# Tuning a helical minibinder against HPr

The target is an HPr family phosphocarrier protein from Bacillaceae. The binding site is a mostly helical surface, with a hydrophobic patch beside a stretch of polar and charged side chains.

Target sequence: MILERFTVTDKMGIHARPATKLVQTANKFTSNIYLGFGETQVNMKSITGIMTLGIAEGMNIEVMTEGEDEREAFQTLCELIEKECIGISSKAIS

Starting binder, 65 residues: SSSYEEALDELLDALQEAMFEKDVDKKRRAIEEMERLLKKISGEDKVFVEAMKDVIEELKDQINQ

The predicted pose of the binder on its target:
Amino acid sequence: MILERFTVTDKMGIHARPATKLVQTANKFTSNIYLGFGETQVNMKSITGIMTLGIAEGMNIEVMTEGEDEREAFQTLCELIEKECIGISSKAIS
Amino acid sequence: SSSYEEALDELLDALQEAMFEKDVDKKRRAIEEMERLLKKISGEDKVFVEAMKDVIEELKDQINQ
């Protein structure tokens, strides 16, 4: 299991476009992939699950991968989040 | 730049409206637009298309009652 925290930087939050990119990428992997927000956790392979969280700019989220391809899934999702300016890793904030 | 990417972009705009619009008439029109746009991309990304069909059915159930 791998977990990473991000601060959302997309000015519209995690709306339909970034949510779709997350889902399409997550679906490439067999691992369980979750998006955490506060005490809530949703399946990142569910576009409506992500969108109903109402995640806005500046909010903190968690990305968690667990499975046989968890490392590859994690690396790919982190690259996507940075490339698409969805968020900044908490490790990069220091 | 492709007709797929344009149709997908419009579909995602309609999805956002269909999920969060409180006006039932606007919500219904957004759902109809989703159906139209999904047909344009139905030959690509089968997993996404099937998931989106399920979303459309759920949204229709919310307003057709």

Binder helices 1 and 3 cover target Ile47, Thr48 and Met51, and reach across to target Ala16, Arg17, Thr20, Gln24 and Asn27. Below, residues belong to the binder unless marked as the target's. All structures and binding effects here come from computation rather than experiment. Each design is built from, and compared with, the best one so far, called the parent sequence.

## Asp9Glu/Leu15Gln

On helix 1, Asp9 forms a salt bridge with target Arg17, and Leu15 rests against target Ile47 and Met51. The variant is one to drop, predicted to bind far worse. It has no reliable pose, but a polar amide on the hydrophobic patch is a plausible cause, and Glu9 may contribute.

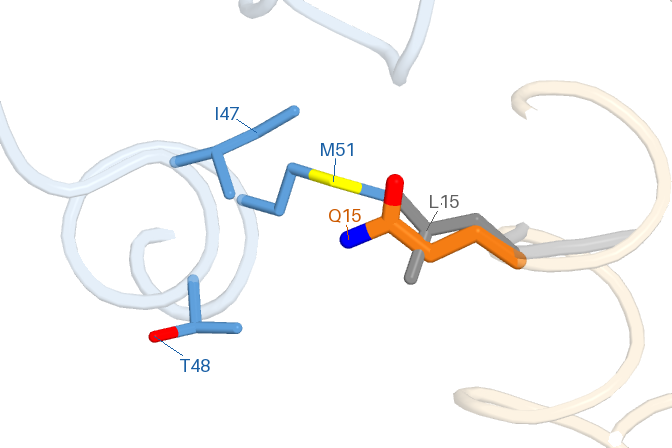
Leu15Gln overlaid on the parent pose, with the old side chain gray, the new one orange, and target Ile47, Thr48 and Met51 blue. These views use one predicted model apiece and draw its polar contacts as dashes; the discussion ignores those that don't recur across predictions.

## Met19Lys/Asp45Glu

Met19 on helix 1 covers target Thr48 and Met51, while the loop residue Asp45 hydrogen-bonds to target Gln24. Introduced into the parent sequence, the pair produces a large loss in predicted binding. The binder cannot be placed with confidence. Burying a lysine could be costly, as could lengthening the loop's acid.

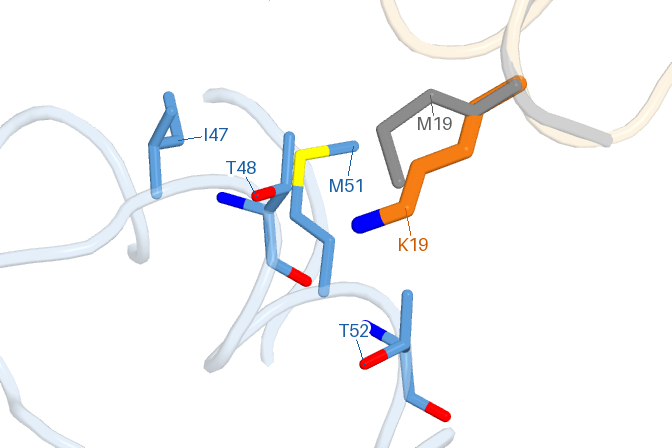
Met19Lys overlaid on the parent pose, near target Ile47, Thr48, Met51 and Thr52.

## Leu15Phe

Here only Leu15, which contacts target Ile47 and Met51, changes. With phenylalanine introduced, the computed verdict is impaired binding. No dependable pose emerges. Since the ring is also hydrophobic, size or shape probably matters here.

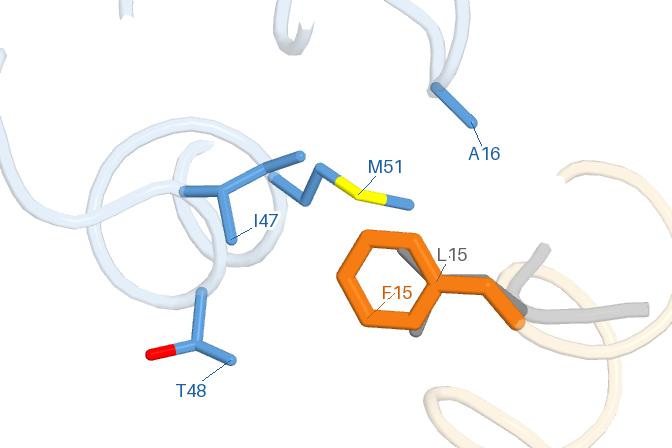
Leu15Phe with target Ala16, Ile47, Thr48 and Met51.

## Gln16Arg

Gln16 on helix 1 just grazes target Ala16 and Met51. The modelled variant behaves much like the parent sequence, which is retained. Arginine makes the same glancing contacts, suggesting that its charge finds nothing useful.

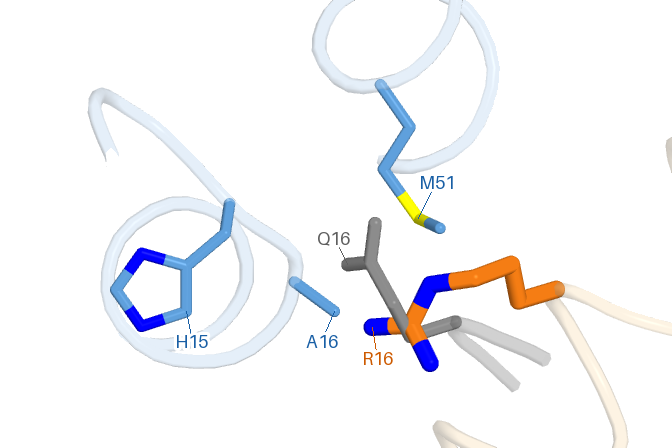
Gln16Arg beside target His15, Ala16 and Met51.

## Leu12Tyr/Gln16Ile

Leu12 on helix 1 lies against target Ala16, Arg17 and Thr20, and Gln16 brushes target Ala16 and Met51. Altering both loosens the predicted grip. The pose is uncertain; tyrosine may be too bulky, though its effect cannot be separated from isoleucine's.

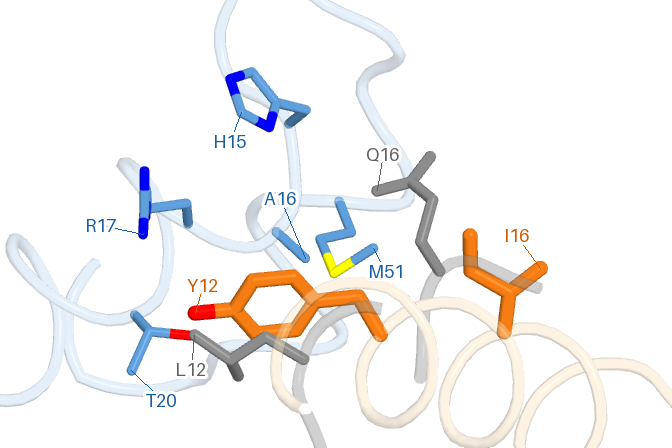
Leu12Tyr/Gln16Ile with target His15, Ala16, Arg17, Thr20 and Met51.

## Leu15Phe/Phe48Leu

Leu15 meets target Ile47 and Met51, while Phe48 on helix 3 covers target Thr20 and Gln24. These mutations would seem to leave predicted affinity lower, with no trustworthy pose. Leu15Phe is unfavorable alone, so this says little about Phe48Leu.

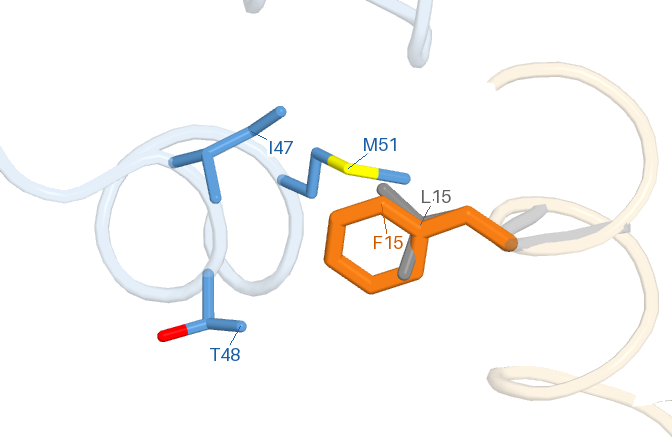
Leu15Phe overlaid on the parent pose, near target Ile47, Thr48 and Met51.

## Asp9Gln/Asp13Gly

Asp9 pairs with target Arg17; Asp13, a turn along, has no steady partner. This design is discarded, as it is expected to bind worse. Its placement is unresolved, but removing two acids near an arginine could hurt, and glycine may destabilize the helix.

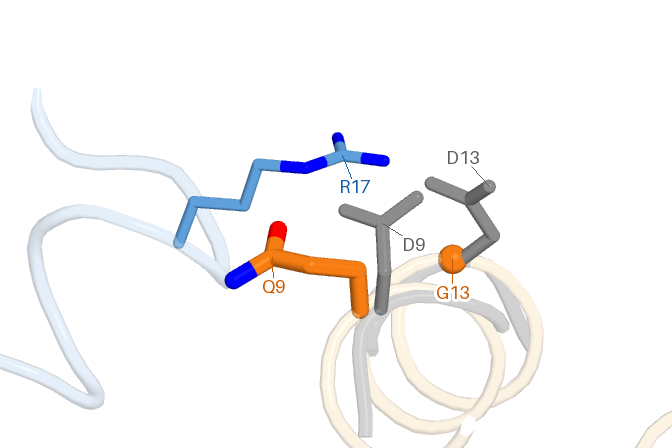
Asp9Gln/Asp13Gly overlaid on the parent pose, beside target Arg17.

## Val47Ile/Gln62Val

On helix 3, Val47 touches target Asn27, and Gln62 makes no lasting target contact. The pair produces no net change in computed binding and is not kept. Ile47 still meets target Asn27 and Val62 remains unengaged, which probably explains the tie.

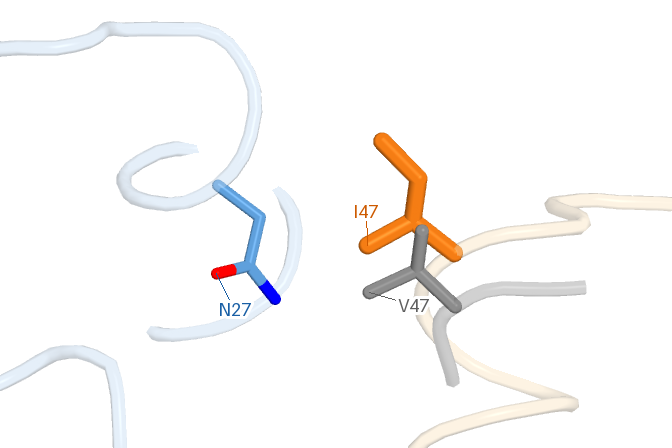
Val47Ile beside target Asn27.

## Ala51Ile/Val55Ala

Also on helix 3, Ala51 has no steady target contact, while Val55 leans on target Thr48. With both mutated, the predicted verdict is improvement, and this becomes the parent sequence.

Ile51 now nestles among target Val23, Asn27 and Ile47. Ala55 only skims target Ile47 and Thr48, and Glu58 gains a hydrogen bond to that threonine. Isoleucine probably fills vacant space, while alanine may make room for Glu58, but neither is tested alone.

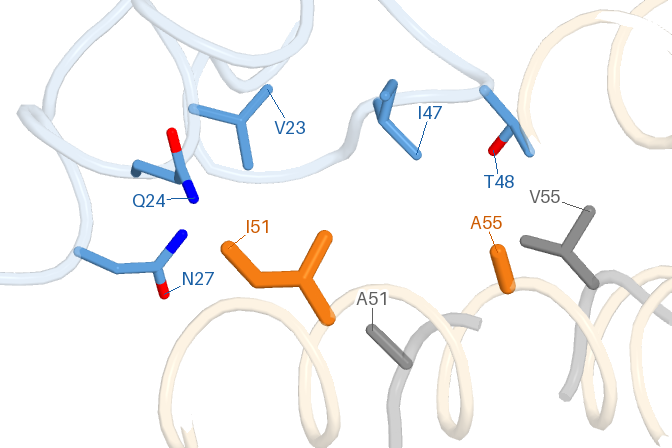
Ala51Ile/Val55Ala with target Val23, Gln24, Asn27, Ile47 and Thr48.

## Leu8Phe/Leu12Met

In the new parent sequence, Leu8 on helix 1 has no consistent target contact, and Leu12 rests on target Ala16. The variant behaves as an equivalent binder in the prediction and is set aside. Phe8 reaches target Arg17, and Met12 spans target Ala16, Arg17 and Thr20. The structure does not explain why the added contacts bring no gain.

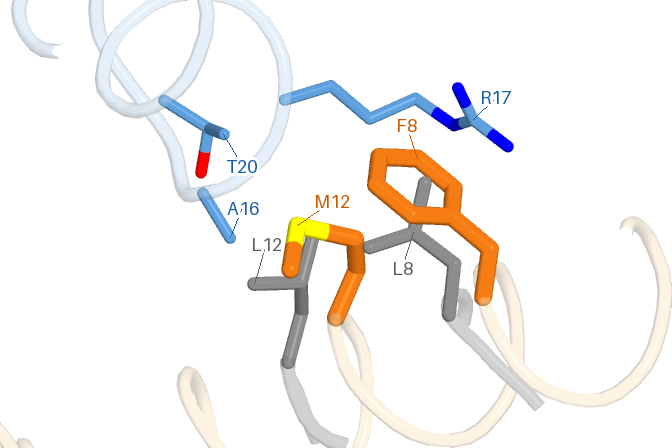
Leu8Phe/Leu12Met with target Ala16, Arg17 and Thr20.

## Leu12His/Ile51Tyr

Leu12 touches target Ala16, and Ile51 sits among target Val23, Asn27 and Ile47. Replacing both weakens the modelled grip.

The binder shifts: His12 hydrogen-bonds to the backbone of target Met51, and Tyr51 lies across target Thr20, Val23, Gln24 and Ile47. Leu8, Leu15 and Phe20 find new contacts, but the Asp9 salt bridge breaks, Leu15 leaves target Ile47, and Met19 leaves target Met51. The new rings apparently cannot fit without displacing helix 1.

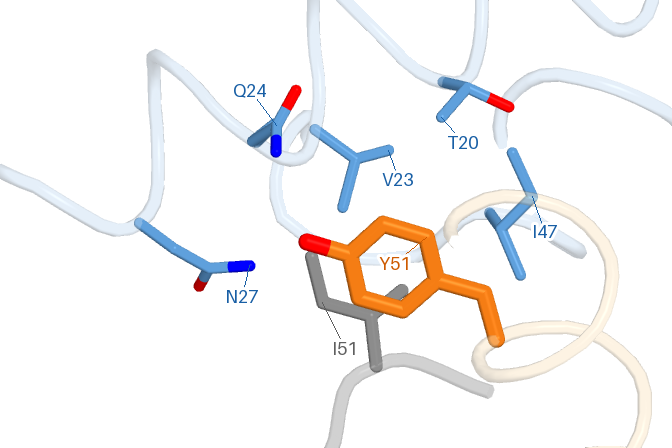
Ile51Tyr among target Thr20, Val23, Gln24, Asn27 and Ile47.

## Leu15Gln/Met19Ile

Leu15 covers target Ile47 and Met51, and Met19 covers target Thr48, Met51 and Thr52. The two mutations appear to leave computed affinity far lower, without a credible pose. Both designs containing Gln15 fare very poorly, pointing to a need for hydrophobicity there, although each carries a second mutation.

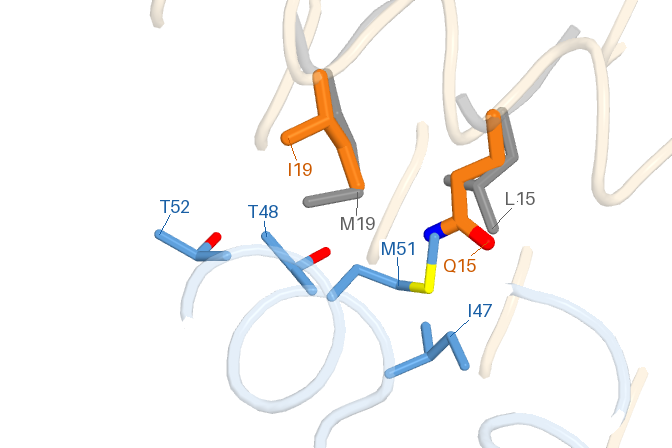
Leu15Gln/Met19Ile with target Ile47, Thr48, Met51 and Thr52.

## Asp45Tyr/Val47Ile

Asp45 hydrogen-bonds to target Gln24, and Val47 contacts target Asn27. This variant is dropped, with weaker predicted binding and no well-defined pose. Val47Ile is tolerated alongside Gln62Val, so suspicion falls on replacing the small loop acid with a ring.

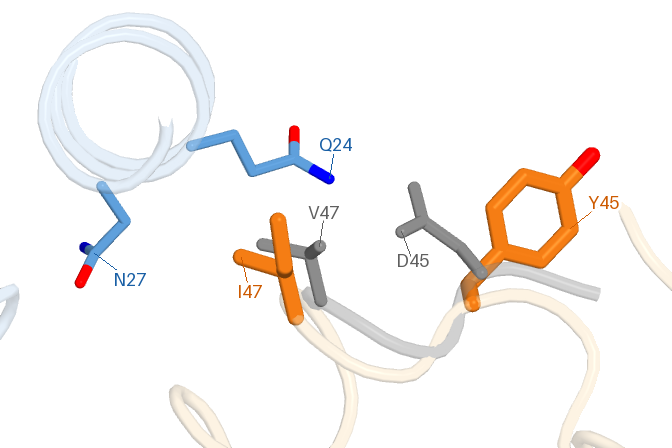
Asp45Tyr/Val47Ile near target Gln24 and Asn27.

## Ile31Val/Glu58Asp

Ile31 on helix 2 makes no steady target contact; Glu58 on helix 3 touches and hydrogen-bonds to target Thr48. Together the mutations produce a gain in predicted binding, and both are carried forward. Asp58 keeps the same interactions, so contacts alone do not explain it. A shorter acid may be cheaper to immobilize, or Val31 may adjust the binder's own packing.

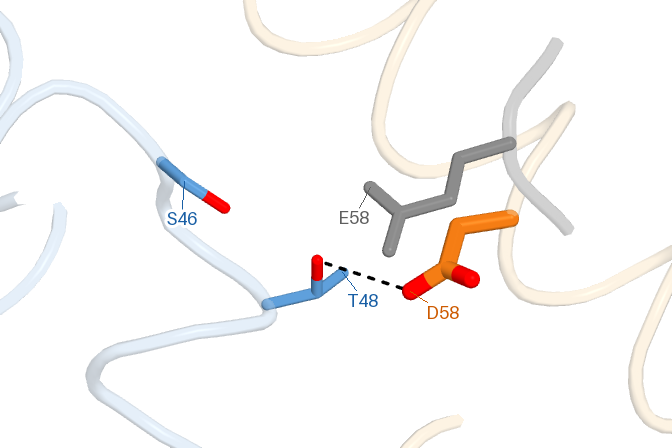
Glu58Asp beside target Ser46 and Thr48.

## Phe48Leu

Phe48 lies over target Thr20 and Gln24. With leucine there as the only change, the computed verdict is better binding, and the parent sequence is updated. Leu48 contacts target Gln24, and Asp45 recovers its hydrogen bond to that residue, absent from the preceding parent. The smaller side chain may let the loop settle. In the earlier pairing, Leu15Phe may have masked this benefit, though the background also differs.

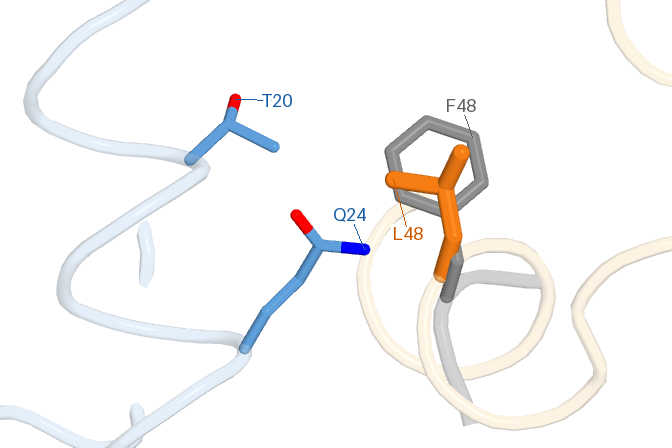
Phe48Leu with target Thr20 and Gln24.

## Asp54Asn

Asp54 on helix 3 has no regular target partner. The variant is predicted to behave like the parent sequence and is not adopted. Asn54 is equally unengaged, so this charge seems to matter little.

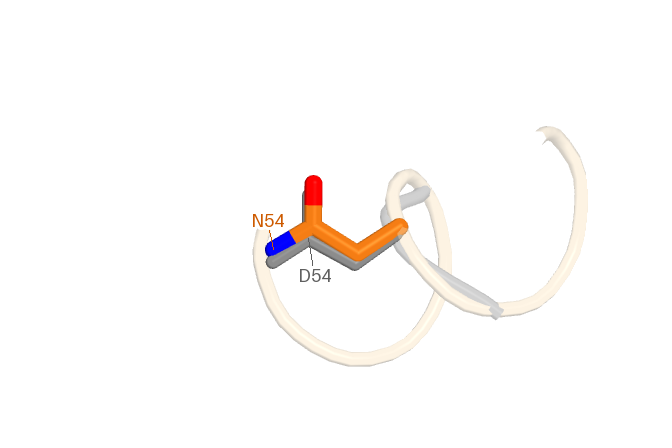
Asp54Asn, with no target residue near enough to draw.

## Leu12Gln/Val47Ile

Leu12 now lies against target Arg17 and Thr20, while Val47 grazes target Gln24 and Asn27. Changing both tightens the predicted grip, giving a new parent sequence.

Gln12 stays against target Arg17 and hydrogen-bonds to target Thr20. Ile47 settles on target Gln24, and Ile51 regains target Asn27. Given the earlier tie involving Val47Ile, glutamine is the likelier contributor, though not isolated. Its flexible amide may offer a bond that methionine lacks, without the rigid bulk of tyrosine or histidine.

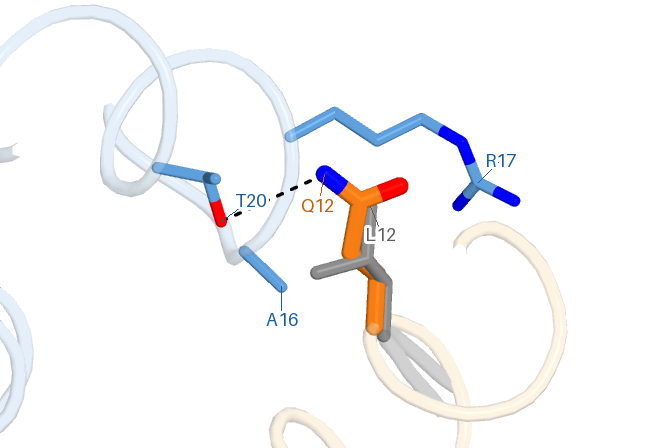
Leu12Gln with target Ala16, Arg17 and Thr20.

## Asp13Tyr/Leu48Asp

Asp13 by now forms a salt bridge with target Arg17, and Leu48 lightly touches target Thr20 and Gln24. It would seem that this pair leaves predicted affinity far lower.

Tyr13 has no steady contact. Asp48 hydrogen-bonds to target Gln24, but Asp45 loses its own bond there. Target Asn27 trades contact with binder Ile51 for binder Ile47, and Met19 loses target Thr52. The missing salt bridge and repulsion between Asp45 and Asp48 could both be responsible.

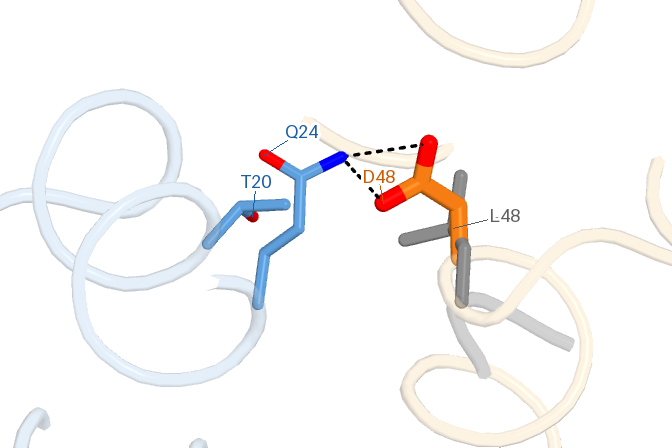
Leu48Asp beside target Thr20 and Gln24.

## Phe20Glu/Glu33Arg

Phe20 on helix 1 touches target Met51, while Glu33 on helix 2 has no stable target contact. The prediction is no gain, no loss, so the parent sequence stands. Neither new residue engages the target steadily, but Gln16 moves against target Ala16. Either that compensates, or the ring contributes little.

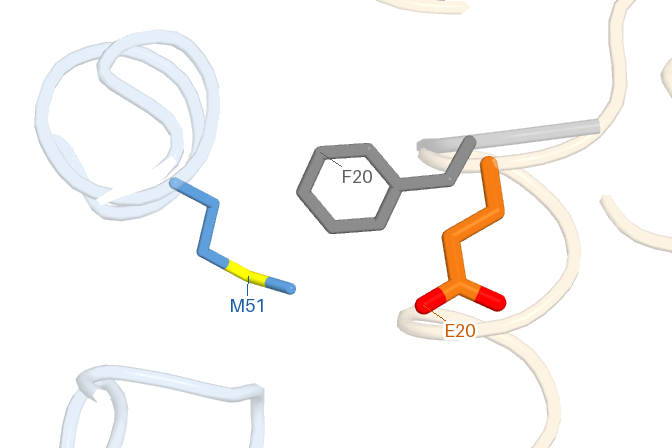
Phe20Glu near target Met51.

## The resulting design and what the target wants

The best design is the one produced by Leu12Gln/Val47Ile. It carries Leu12Gln/Ile31Val/Val47Ile/Phe48Leu/Ala51Ile/Val55Ala/Glu58Asp, has a confidently modelled interface, and is predicted to bind far better than the start.

Final sequence: SSSYEEALDELQDALQEAMFEKDVDKKRRAVEEMERLLKKISGEDKILVEIMKDAIEDLKDQINQ

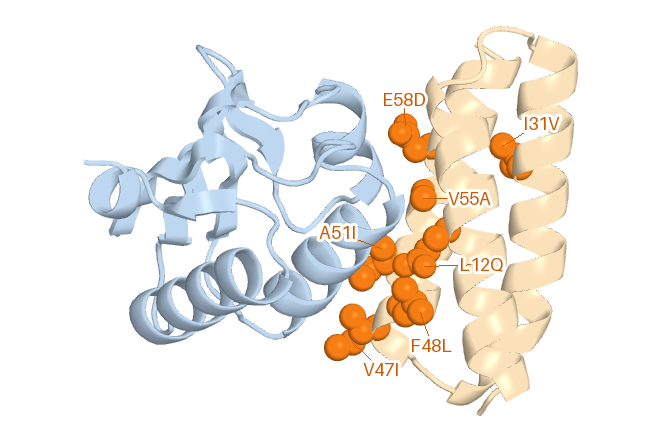
The final complex, with the target pale blue, the binder pale orange, and side chains that differ from the start as orange spheres.

The predictions favor a hydrophobic center built from nonaromatic side chains: Leu15 on target Ile47 and Met51, Met19 across target Thr48, Met51 and Thr52, and Ile51 reaching target Val23 and Ile47, paired with a small Ala55. Near target Gln24, they prefer leucine to phenylalanine at binder position 48 and accept isoleucine at 47.

Around that center they favor matched polar partners: Asp9 and Asp13 for target Arg17, Gln12 for target Thr20, Asp45 for target Gln24, and Asp58 for target Thr48. Gln16 ends up hydrogen-bonded to the backbone of target Ala16, while Phe20 appears replaceable.

They disfavor phenylalanine at position 15. On the less direct evidence of paired mutations, they also argue against polar residues at 15 or 19, rings at 12 or 51, an acid at 48, and removing the acids that face target Arg17 and Gln24.